# Reading a minibinder interface on the chi subunit of DNA polymerase III

The target is the chi subunit of DNA polymerase III from an Acidobacteriota bacterium, possibly one domain of it. In bacteria, chi is an accessory protein of the clamp loader, the machinery that loads the sliding clamp onto DNA. Everything said here about structure and binding is computed rather than measured in a laboratory.

Target sequence: MARLELHPLPGAKRAAEVADLAARLHGERRRVVIWVSDEGRARILDDFLWTSDKLAFLPHAVWAEGVDVADEPVVLVSRPANPNRADVLLVGDGLPPLDWAASFAEVHDLVAPGEAGEERRAHWQQLTSSGADAEPTR

Starting binder, 66 residues: MSEEEIRKALREMKEKEGPDKTLEEFLKVFEGDKDEIVIFLNELYKKFRNDPEIKRFLREIHRRLQ

Folding the sequences together gives this model.
């Protein structure tokens, strides 16, 4: 069953918080898949991860045709796939398919206050009503 | 130094020395400046994104730097 971790997103800097969570999970030696809504968004987040803090070594790759990512600790995907056999899903952008997200041992998302956050919580509520453990964070 | 010259050097260090001794050499070259070593590792990882063996080697070096 997937453990769901919902983290507060206090401001509009989602990419920075995703980078911090990815770095934390990598420091804990977890293998991570980061969901992005499309290939364009994946390239934007990839550029951000390389440039936001050059003193933070966060090895990662974008999954694309012809790129071998099986050994990568952190992989960005824009389709439901687990090419690095990760046990953690981190939501970078958008909302991933629930059936696919449920296949991970842990799922992490960032939830803003207000109506935007309520939409994300409603999405994830479907996962917890199917028997997955939910653990709101903070 | 060309990408191929850097690749050859990294492969020689990987095969002849391994990550522990390679880190010791980086510490000597960068005069103990761990931040410069991390910046260098980031540049190499991005440059050799299509070389899994070099990327694994770079990850092992970074793990030892921590």
């Amino acid at each position: 069953m997937a453990r769901l971790e919902l983290h507060p997103l206090p401001g509009a800097k989602r990419a920075a918080e995703v980078a911090d969570l990815a770095a934390r999970l990598h420091g804990e030696r977890r293998r991570v898949v980061i969901w992005v809504s499309d290939e364009g968004r994946a390239r934007i987040l990839d550029d951000f991860l390389w440039t936001s803090d050059k003193l933070a070594f966060l090895p990662h790759a974008v999954w694309a045709e012809g790129v071998d990512v099986a050994d990568e600790p952190v992989v960005l995907v824009s389709r439901p796939a687990n090419p690095n056999r990760a046990d953690v899903l981190l939501v970078g952008d958008g909302l991933p398919p629930l059936d696919w997200a449920a296949s991970f041992a842990e799922v992490h998302d960032l939830v803003a206050p207000g109506e935007a956050g309520e939409e994300r919580r409603a999405h994830w509520q479907q996962l917890t009503s199917s028997g997955a453990d939910a653990e709101p964070t903070r | 130094m060309s990408e191929e010259e850097i690749r050859k050097a990294l492969r020689e260090m990987k095969e002849k020395e391994g990550p522990d001794k390679t880190l010791e050499e980086f510490l000597k070259v960068f005069e103990g400046d761990k931040d410069e070593i991390v910046i260098f590792l980031n540049e190499l990882y991005k440059k050799f994104r299509n070389d899994p063996e070099i990327k694994r080697f770079l990850r092992e070096i970074h793990r030892r730097l921590q």

The starting design meets the target mainly through its helices 3 and 4. On the target's side, the surface consists of Trp50, which lies in a helix, and a series of loops running from Asp53 to Ala61 and from Gly66 to Pro73, with Arg29 at one edge.

From binder helix 3, Asp35, Val38 and Ile39 pack on target Leu55, while Leu41 and Asn42 pack on target Phe57. Asn42 also hydrogen-bonds to the backbone of target Lys54. Tyr45 lies against target Trp50, Phe57, Pro59 and Glu72, with a hydrogen bond to Glu72, and Lys46 packs on Trp50. From binder helix 4, Lys55 and Arg56 form salt bridges with target Glu72 and Asp71. Arg59 packs on Pro59 and Pro73 and hydrogen-bonds to the backbone of Asp71, and His62 packs on Phe57. Binder Arg63 sits close to target Arg29, which has the same charge.

Each step below changes one or two residues of the best design so far, the parent.

## Helix 2, the connecting loop and the end of helix 4

Step 1 is Lys28Arg, in binder helix 2. The mutation is predicted to be neutral, and the parent stays as it is. Neither Lys28 nor Arg28 has a steady contact with the target. Swapping one positively charged side chain for another at a site away from the interface would be expected to change little.

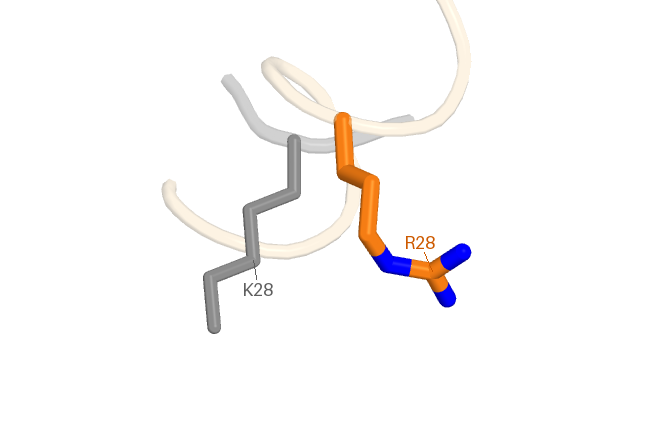
Close-up of Lys28Arg, with the old side chain in gray and the new one in orange; no target residue is close enough to be drawn. In every panel, a dashed line is a polar contact in that particular model; the discussion ignores those that don't recur across predictions.

Step 2 is Arg49Ile/Arg63Glu, one mutation in the loop between helices 3 and 4 and one near the end of helix 4. The double mutant ranks higher and becomes the parent. Arg49 has no steady contact, whereas Ile49 just reaches target Val67. At position 63, an arginine beside target Arg29 gives way to a glutamate with no steady contact. Removing two like charges from close quarters probably helps, but the mutations come together, so their shares of the gain are unknown.

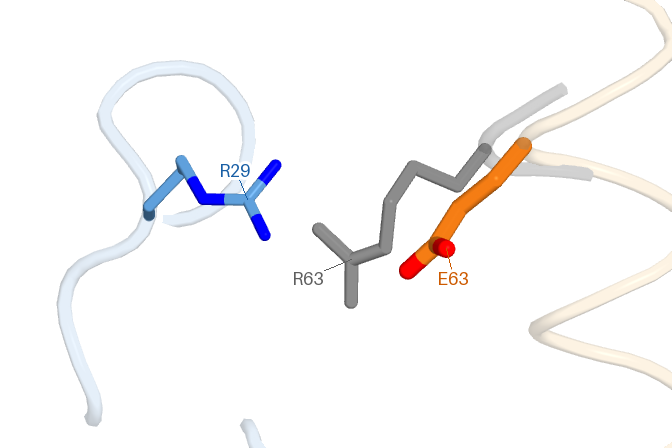
Close-up of Arg63Glu near target Arg29.

## Helix 3 against Leu55 and Phe57

Step 3 is Asp35Phe, at the start of the helix 3 contact surface. It is inferior by the score, and the parent is kept. Phe35 still packs on target Leu55, as Asp35 does, and neighbouring Val38 even picks up a contact with target Ala56. The contacts therefore do not explain the loss. They do show that a larger hydrophobic side chain is no guarantee of a better predicted interface.

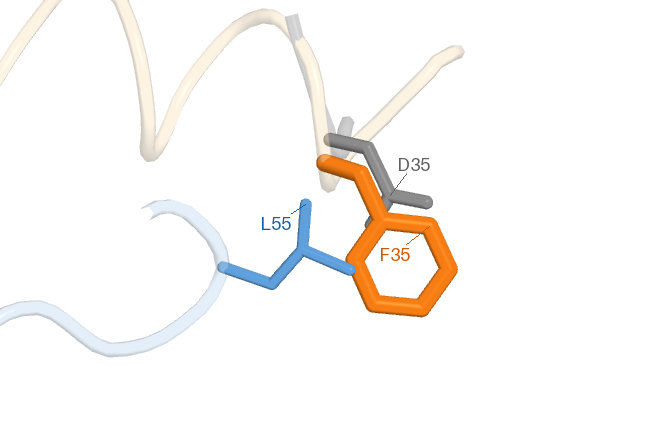
Close-up of Asp35Phe beside target Leu55.

Step 4 is Leu41Tyr/Arg59Tyr, pairing a helix 3 position with one on helix 4. The modelled interface deteriorates sharply, and the pair is dropped. Tyr41 keeps the packing on target Phe57. Tyr59 turns to target His26, with packing and a hydrogen bond, and also packs on Phe57 and Pro59, but Arg59's contacts with Pro73 and the backbone of Asp71 are gone. Losing arginine's positive charge next to acidic Asp71 is a likely part of the cost, though Leu41Tyr may contribute too.

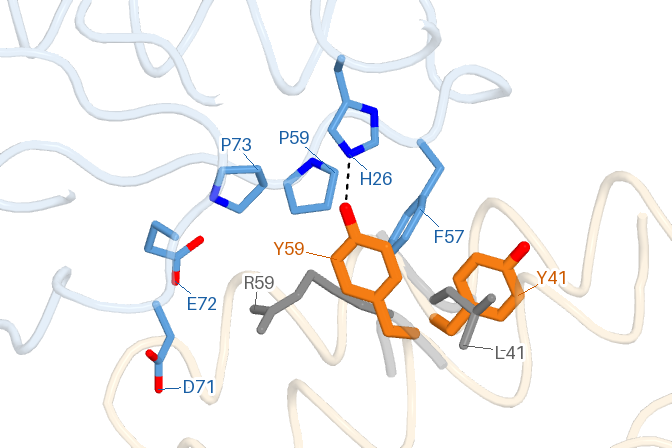
Close-up of Leu41Tyr/Arg59Tyr with target His26, Phe57, Pro59, Asp71, Glu72 and Pro73.

Step 5 is Leu41Ile/Leu44Ser, both in helix 3. This combination brings a predicted gain and is carried forward as the new parent. Ile41 packs on target Phe57 just as Leu41 does, and position 44 has no steady target contact before or after. Arg59 now packs on Phe57 as well. Isoleucine keeps the hydrophobic character that suits Phe57, but nothing here shows which mutation brings the improvement.

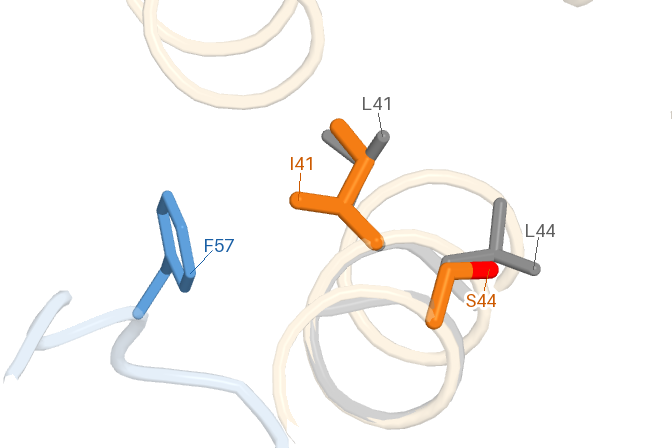
Close-up of Leu41Ile/Leu44Ser near target Phe57.

## The Trp50 side of helix 3

Step 6 is Asp35Ser/Tyr45Asn, again within helix 3. It is predicted to be severely damaging, and the parent stands. In the parent, Asp35 packs on target Leu55, while Tyr45 spans Trp50, Phe57, Pro59 and Glu72. The double mutant is not placed reliably on the target, so it offers no new contacts to compare. Asparagine lacks tyrosine's aromatic ring, a plausible reason for much of the loss, although Asp35Ser cannot be cleared.

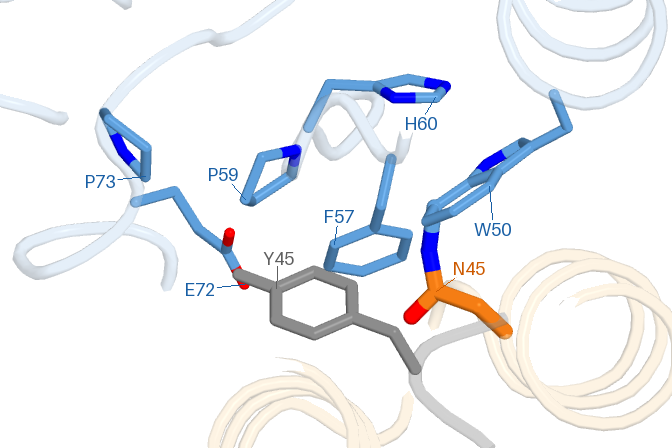
Close-up of Tyr45Asn with target Trp50, Phe57, Pro59, His60, Glu72 and Pro73.

Step 7 is Lys46Glu/Leu58Tyr, one mutation on helix 3 and the other on helix 4. The pair ranks far lower than the parent and is not kept. Lys46 packs on target Trp50, and Leu58 only grazes Phe57. With both changed, the prediction no longer settles on a trustworthy binding position. The charge reversal at 46 and the bulkier, more polar side chain at 58 are both candidate causes, and this step cannot separate them.

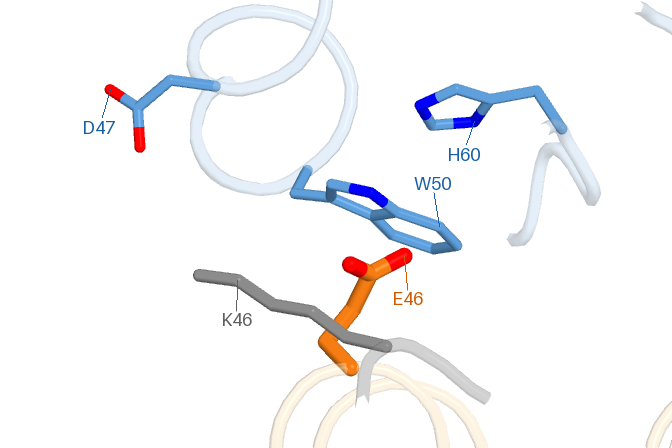
Close-up of Lys46Glu, laid onto the parent's pose, with target Asp47, Trp50 and His60.

Step 8 is Glu31Gly, in a binder loop ahead of helix 3. It is predicted to be tolerated, with a rank essentially equal to the parent's, which remains in place. Neither residue has a steady contact with the target, in keeping with the unchanged result.

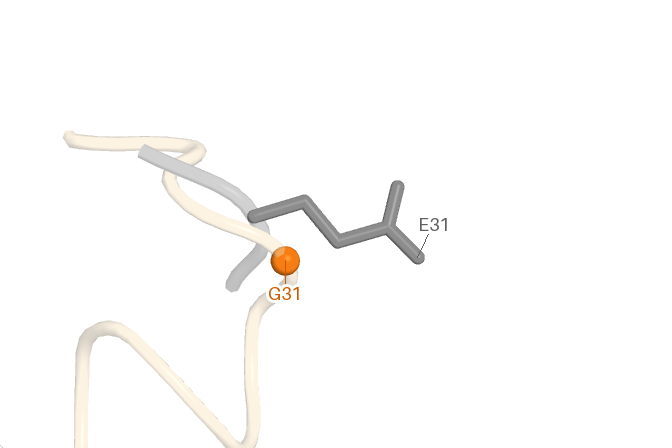
Close-up of Glu31Gly; no target residue is close enough to be drawn.

## Arg59 and the loop facing Val67

Step 9 is Val38Lys/Arg59Ala, on helices 3 and 4. A large predicted loss follows, and the parent is retained. Val38 packs on target Leu55. Arg59 packs on Phe57, Pro59 and Pro73, hydrogen-bonds to the backbone of Asp71 and, in this parent, also forms a salt bridge with Asp71. The variant has no dependable pose. Alanine is too small and uncharged to replace those Arg59 contacts, which probably matters, but the lysine facing Leu55 may also do harm.

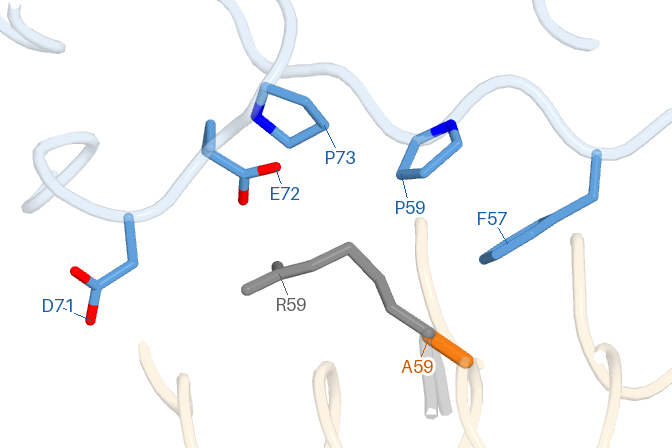
Close-up of Arg59Ala with target Phe57, Pro59, Asp71, Glu72 and Pro73.

Step 10 is Asn50Asp, in the loop between helices 3 and 4. By the score it is inferior, so the parent does not change. Asn50 lightly touches target Gly66, Val67 and Asp68, and Asp50 holds none of these contacts steadily. Adding a negative charge near target Asp68 is a reasonable explanation, since like charges repel.

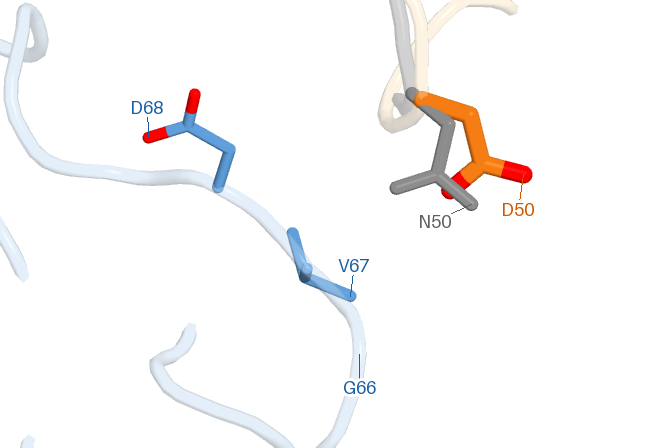
Close-up of Asn50Asp with target Gly66, Val67 and Asp68.

## Position 42 and its neighbours

Step 11 is Asn42Met/Arg59Tyr, on helices 3 and 4. The result is much worse than the parent, which is kept. Met42 gains packing on target Trp50 and Lys54 and keeps Phe57, but Asn42's hydrogen bond to the backbone of Lys54 disappears. Tyr59 again turns to His26, and it hydrogen-bonds to Arg29 too, while every Asp71 contact is lost. The extra packing evidently does not make up for the polar contacts lost, though the two mutations' effects stay entangled.

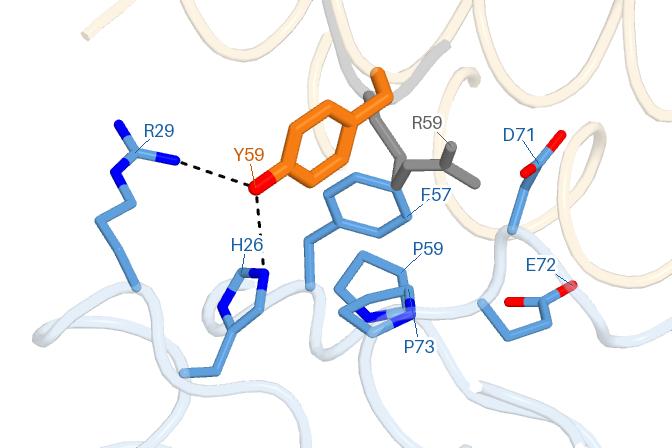
Close-up of Arg59Tyr with target His26, Arg29, Phe57, Pro59, Asp71, Glu72 and Pro73.

Step 12 is Leu58Ala, a lone mutation in helix 4. It is predicted to be strongly damaging, and Leu58 stays. Both side chains make only a marginal contact with target Phe57, so the interface does not account for such a large drop. Perhaps the bulk of leucine supports the binder's own packing, but the contacts cannot confirm this.

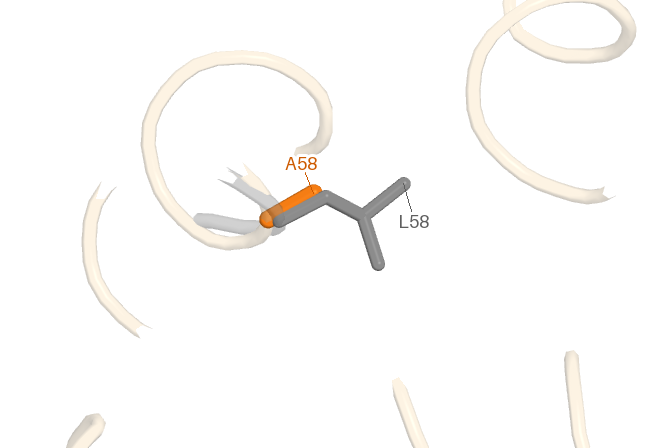
Close-up of Leu58Ala; no target residue is close enough to be drawn.

Step 13 is Tyr45Asp/Ile49Gln, in helix 3 and the loop after it. The modelled interface worsens greatly, and the parent is unchanged. Tyr45 has its broad contact with Trp50, Phe57, Pro59 and Glu72, and Ile49 brushes Val67. The double mutant has no reliable placement. Aspartate removes the aromatic ring and puts a negative charge where Glu72 is nearby, which likely hurts, but Ile49Gln may share the blame.

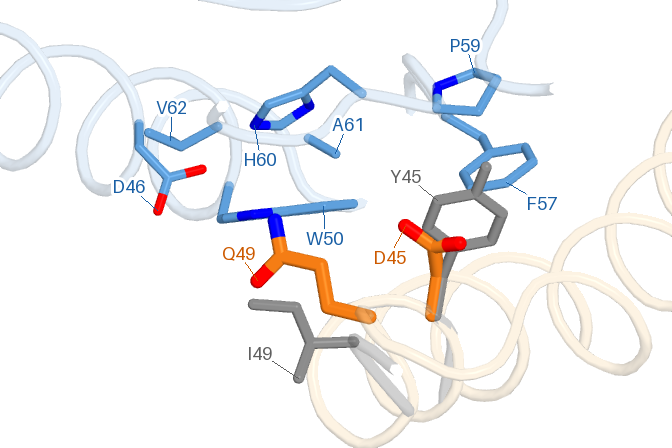
Close-up of Tyr45Asp/Ile49Gln, laid onto the parent's pose, with target Asp46, Trp50, Phe57, Pro59, His60, Ala61 and Val62.

Step 14 is Asn42Tyr, in helix 3. It ranks lower than the parent and is set aside. Tyr42 hydrogen-bonds to the backbone of target Trp50 and packs on Trp50 and Lys54, but it gives up Asn42's hydrogen bond to the Lys54 backbone and its packing on Phe57. Elsewhere, binder Glu43 gains a salt bridge with Lys54, and Arg59 loses Phe57. Contacts are both won and lost, and the tally alone does not explain the poorer result.

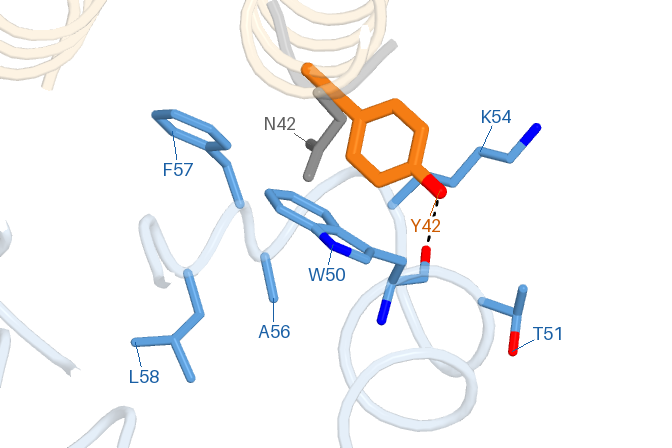
Close-up of Asn42Tyr with target Trp50, Thr51, Lys54, Ala56, Phe57 and Leu58.

Step 15 is Arg56Met/Arg59Tyr, both in helix 4. The predicted loss is large, and both arginines remain. Position 56 makes only a slight contact with target Asp71 in either form. Tyr59 moves to His26, Phe57 and Pro59, leaving Asp71 and Pro73. Giving up two positive charges near an acidic residue is a probable cause, without showing how much each one matters.

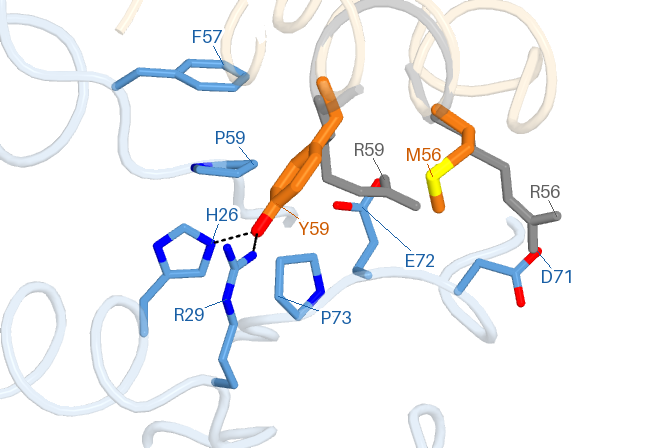
Close-up of Arg56Met/Arg59Tyr with target His26, Arg29, Phe57, Pro59, Asp71, Glu72 and Pro73.

Step 16 is Asn42Lys, in helix 3. The mutation is predicted to be advantageous and gives a new parent. Lys42 hydrogen-bonds to the backbone of target Trp50, Asp53, Lys54 and Ala56, and it packs on Trp50, Ala56 and Phe57. Arg59 loses its contact with Phe57, as it does with Asn42Tyr, so that loss alone does not decide the outcome. The likely benefit is a long, polar side chain that satisfies several backbone groups at once.

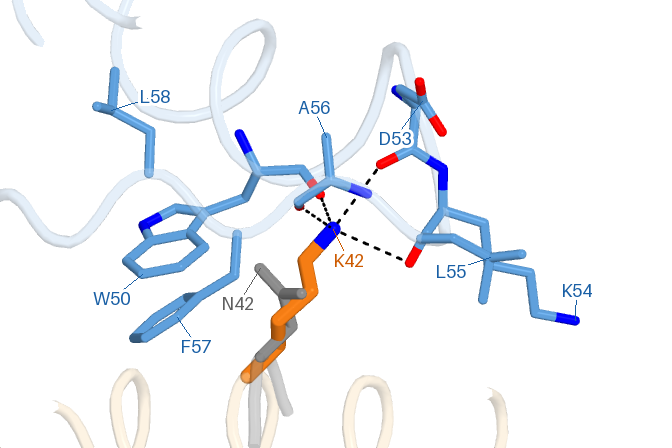
Close-up of Asn42Lys with target Trp50, Asp53, Lys54, Leu55, Ala56, Phe57 and Leu58.

## Tyr45, Arg59 and the outer contacts

Step 17 is Tyr45Gln/Arg59Glu, on helices 3 and 4. It falls far below the parent, which is kept. Tyr45 still covers Trp50, Phe57, Pro59 and Glu72, and Arg59 still packs on Pro59 and Pro73 and bonds to Asp71. The variant cannot be positioned with confidence. A glutamate facing Asp71 would be expected to swap attraction for repulsion, but the loss of Tyr45's ring may weigh just as much.

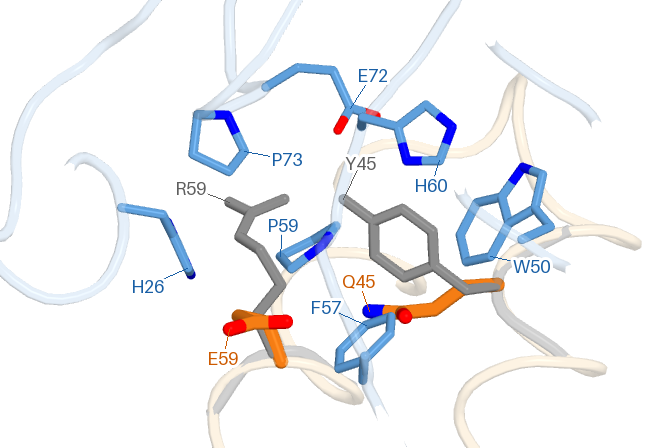
Close-up of Tyr45Gln/Arg59Glu, laid onto the parent's pose, with target His26, Trp50, Phe57, Pro59, His60, Glu72 and Pro73.

Step 18 is Arg59His, a single mutation in helix 4. It brings a predicted loss, and arginine stays. His59 keeps only the packing on Pro59; the contacts with Pro73 and Asp71 vanish. Asn50 gains a hydrogen bond to the backbone of target Asp68, evidently not enough to compensate. Histidine is shorter than arginine and less reliably charged, which fits the lost salt bridge.

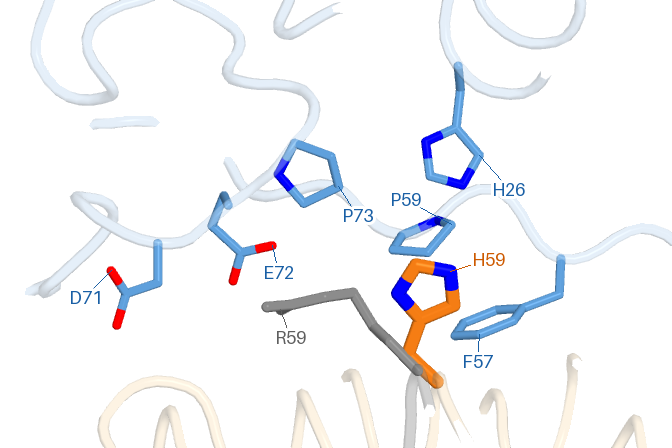
Close-up of Arg59His with target His26, Phe57, Pro59, Asp71, Glu72 and Pro73.

Step 19 is Ile39Leu/Glu63Phe, in helix 3 and near the end of helix 4. The pair is level with the parent, which is retained. Leu39 packs on target Lys54 as well as Leu55, and Phe63 packs on Arg29, which Glu63 only grazes. These added contacts bring no predicted benefit, and the contacts do not say why.

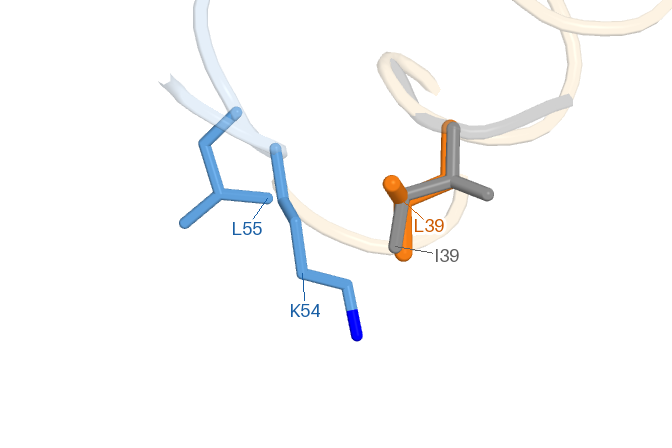
Close-up of Ile39Leu with target Lys54 and Leu55.

The best design is therefore the parent set at step 16. It carries Arg49Ile, Arg63Glu, Leu41Ile, Leu44Ser and Asn42Lys, and it is predicted to be far better than the starting design.

Final binder: MSEEEIRKALREMKEKEGPDKTLEEFLKVFEGDKDEIVIFIKESYKKFINDPEIKRFLREIHERLQ

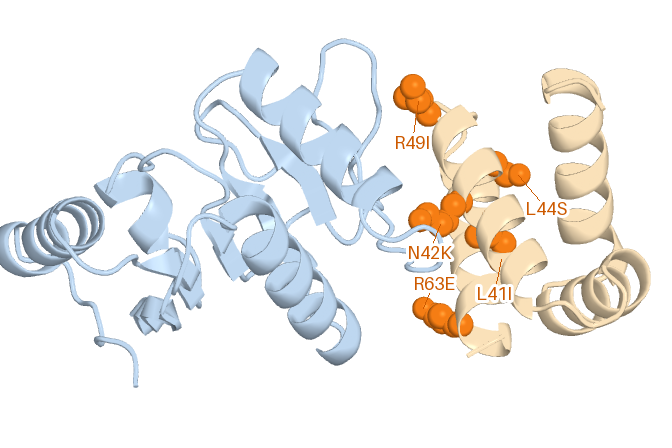
The whole final complex, with the target in pale blue, the binder in pale orange and the side chains that differ from the start shown as orange spheres.

## What this target wants from a binder

The predictions favor a binder that covers Trp50, Phe57 and Pro59 while answering the acidic pair Asp71 and Glu72. Position 59 calls for arginine. Tyrosine, alanine, glutamate and histidine all rank lower there, and histidine does so as a single mutation. Position 45 favors tyrosine, an aromatic residue that can also hydrogen-bond to Glu72. Asparagine, aspartate and glutamine all accompany large losses, though always alongside a second mutation.

Position 42 favors lysine, whose hydrogen bonds reach several backbone groups between Trp50 and Ala56. Asparagine is workable, tyrosine is worse, and methionine is tested only with Arg59Tyr. Position 41, facing Phe57, accepts leucine or isoleucine, while the evidence against tyrosine is clouded by its partner. Position 39 seems content with either isoleucine or leucine against Leu55.

Leu58 deserves protection despite its slight contact with the target, because alanine alone is costly. Asp35 is better left in place than replaced by phenylalanine. Near Asp68, Asn50 is preferred to aspartate. Near Arg29, glutamate appears in a better-ranked pair than arginine does, and phenylalanine looks tolerated. Lys46 on Trp50 and Val38 on Leu55 also look worth keeping, although each is tested only within a pair. Lys55, which pairs with Glu72, and His62, which packs on Phe57, are never varied, so their importance is open.

What to avoid is negative charge facing Asp68, Asp71 or Glu72, and trading Arg59's polar contacts for extra packing. Positions 28 and 31, away from the interface, leave more freedom.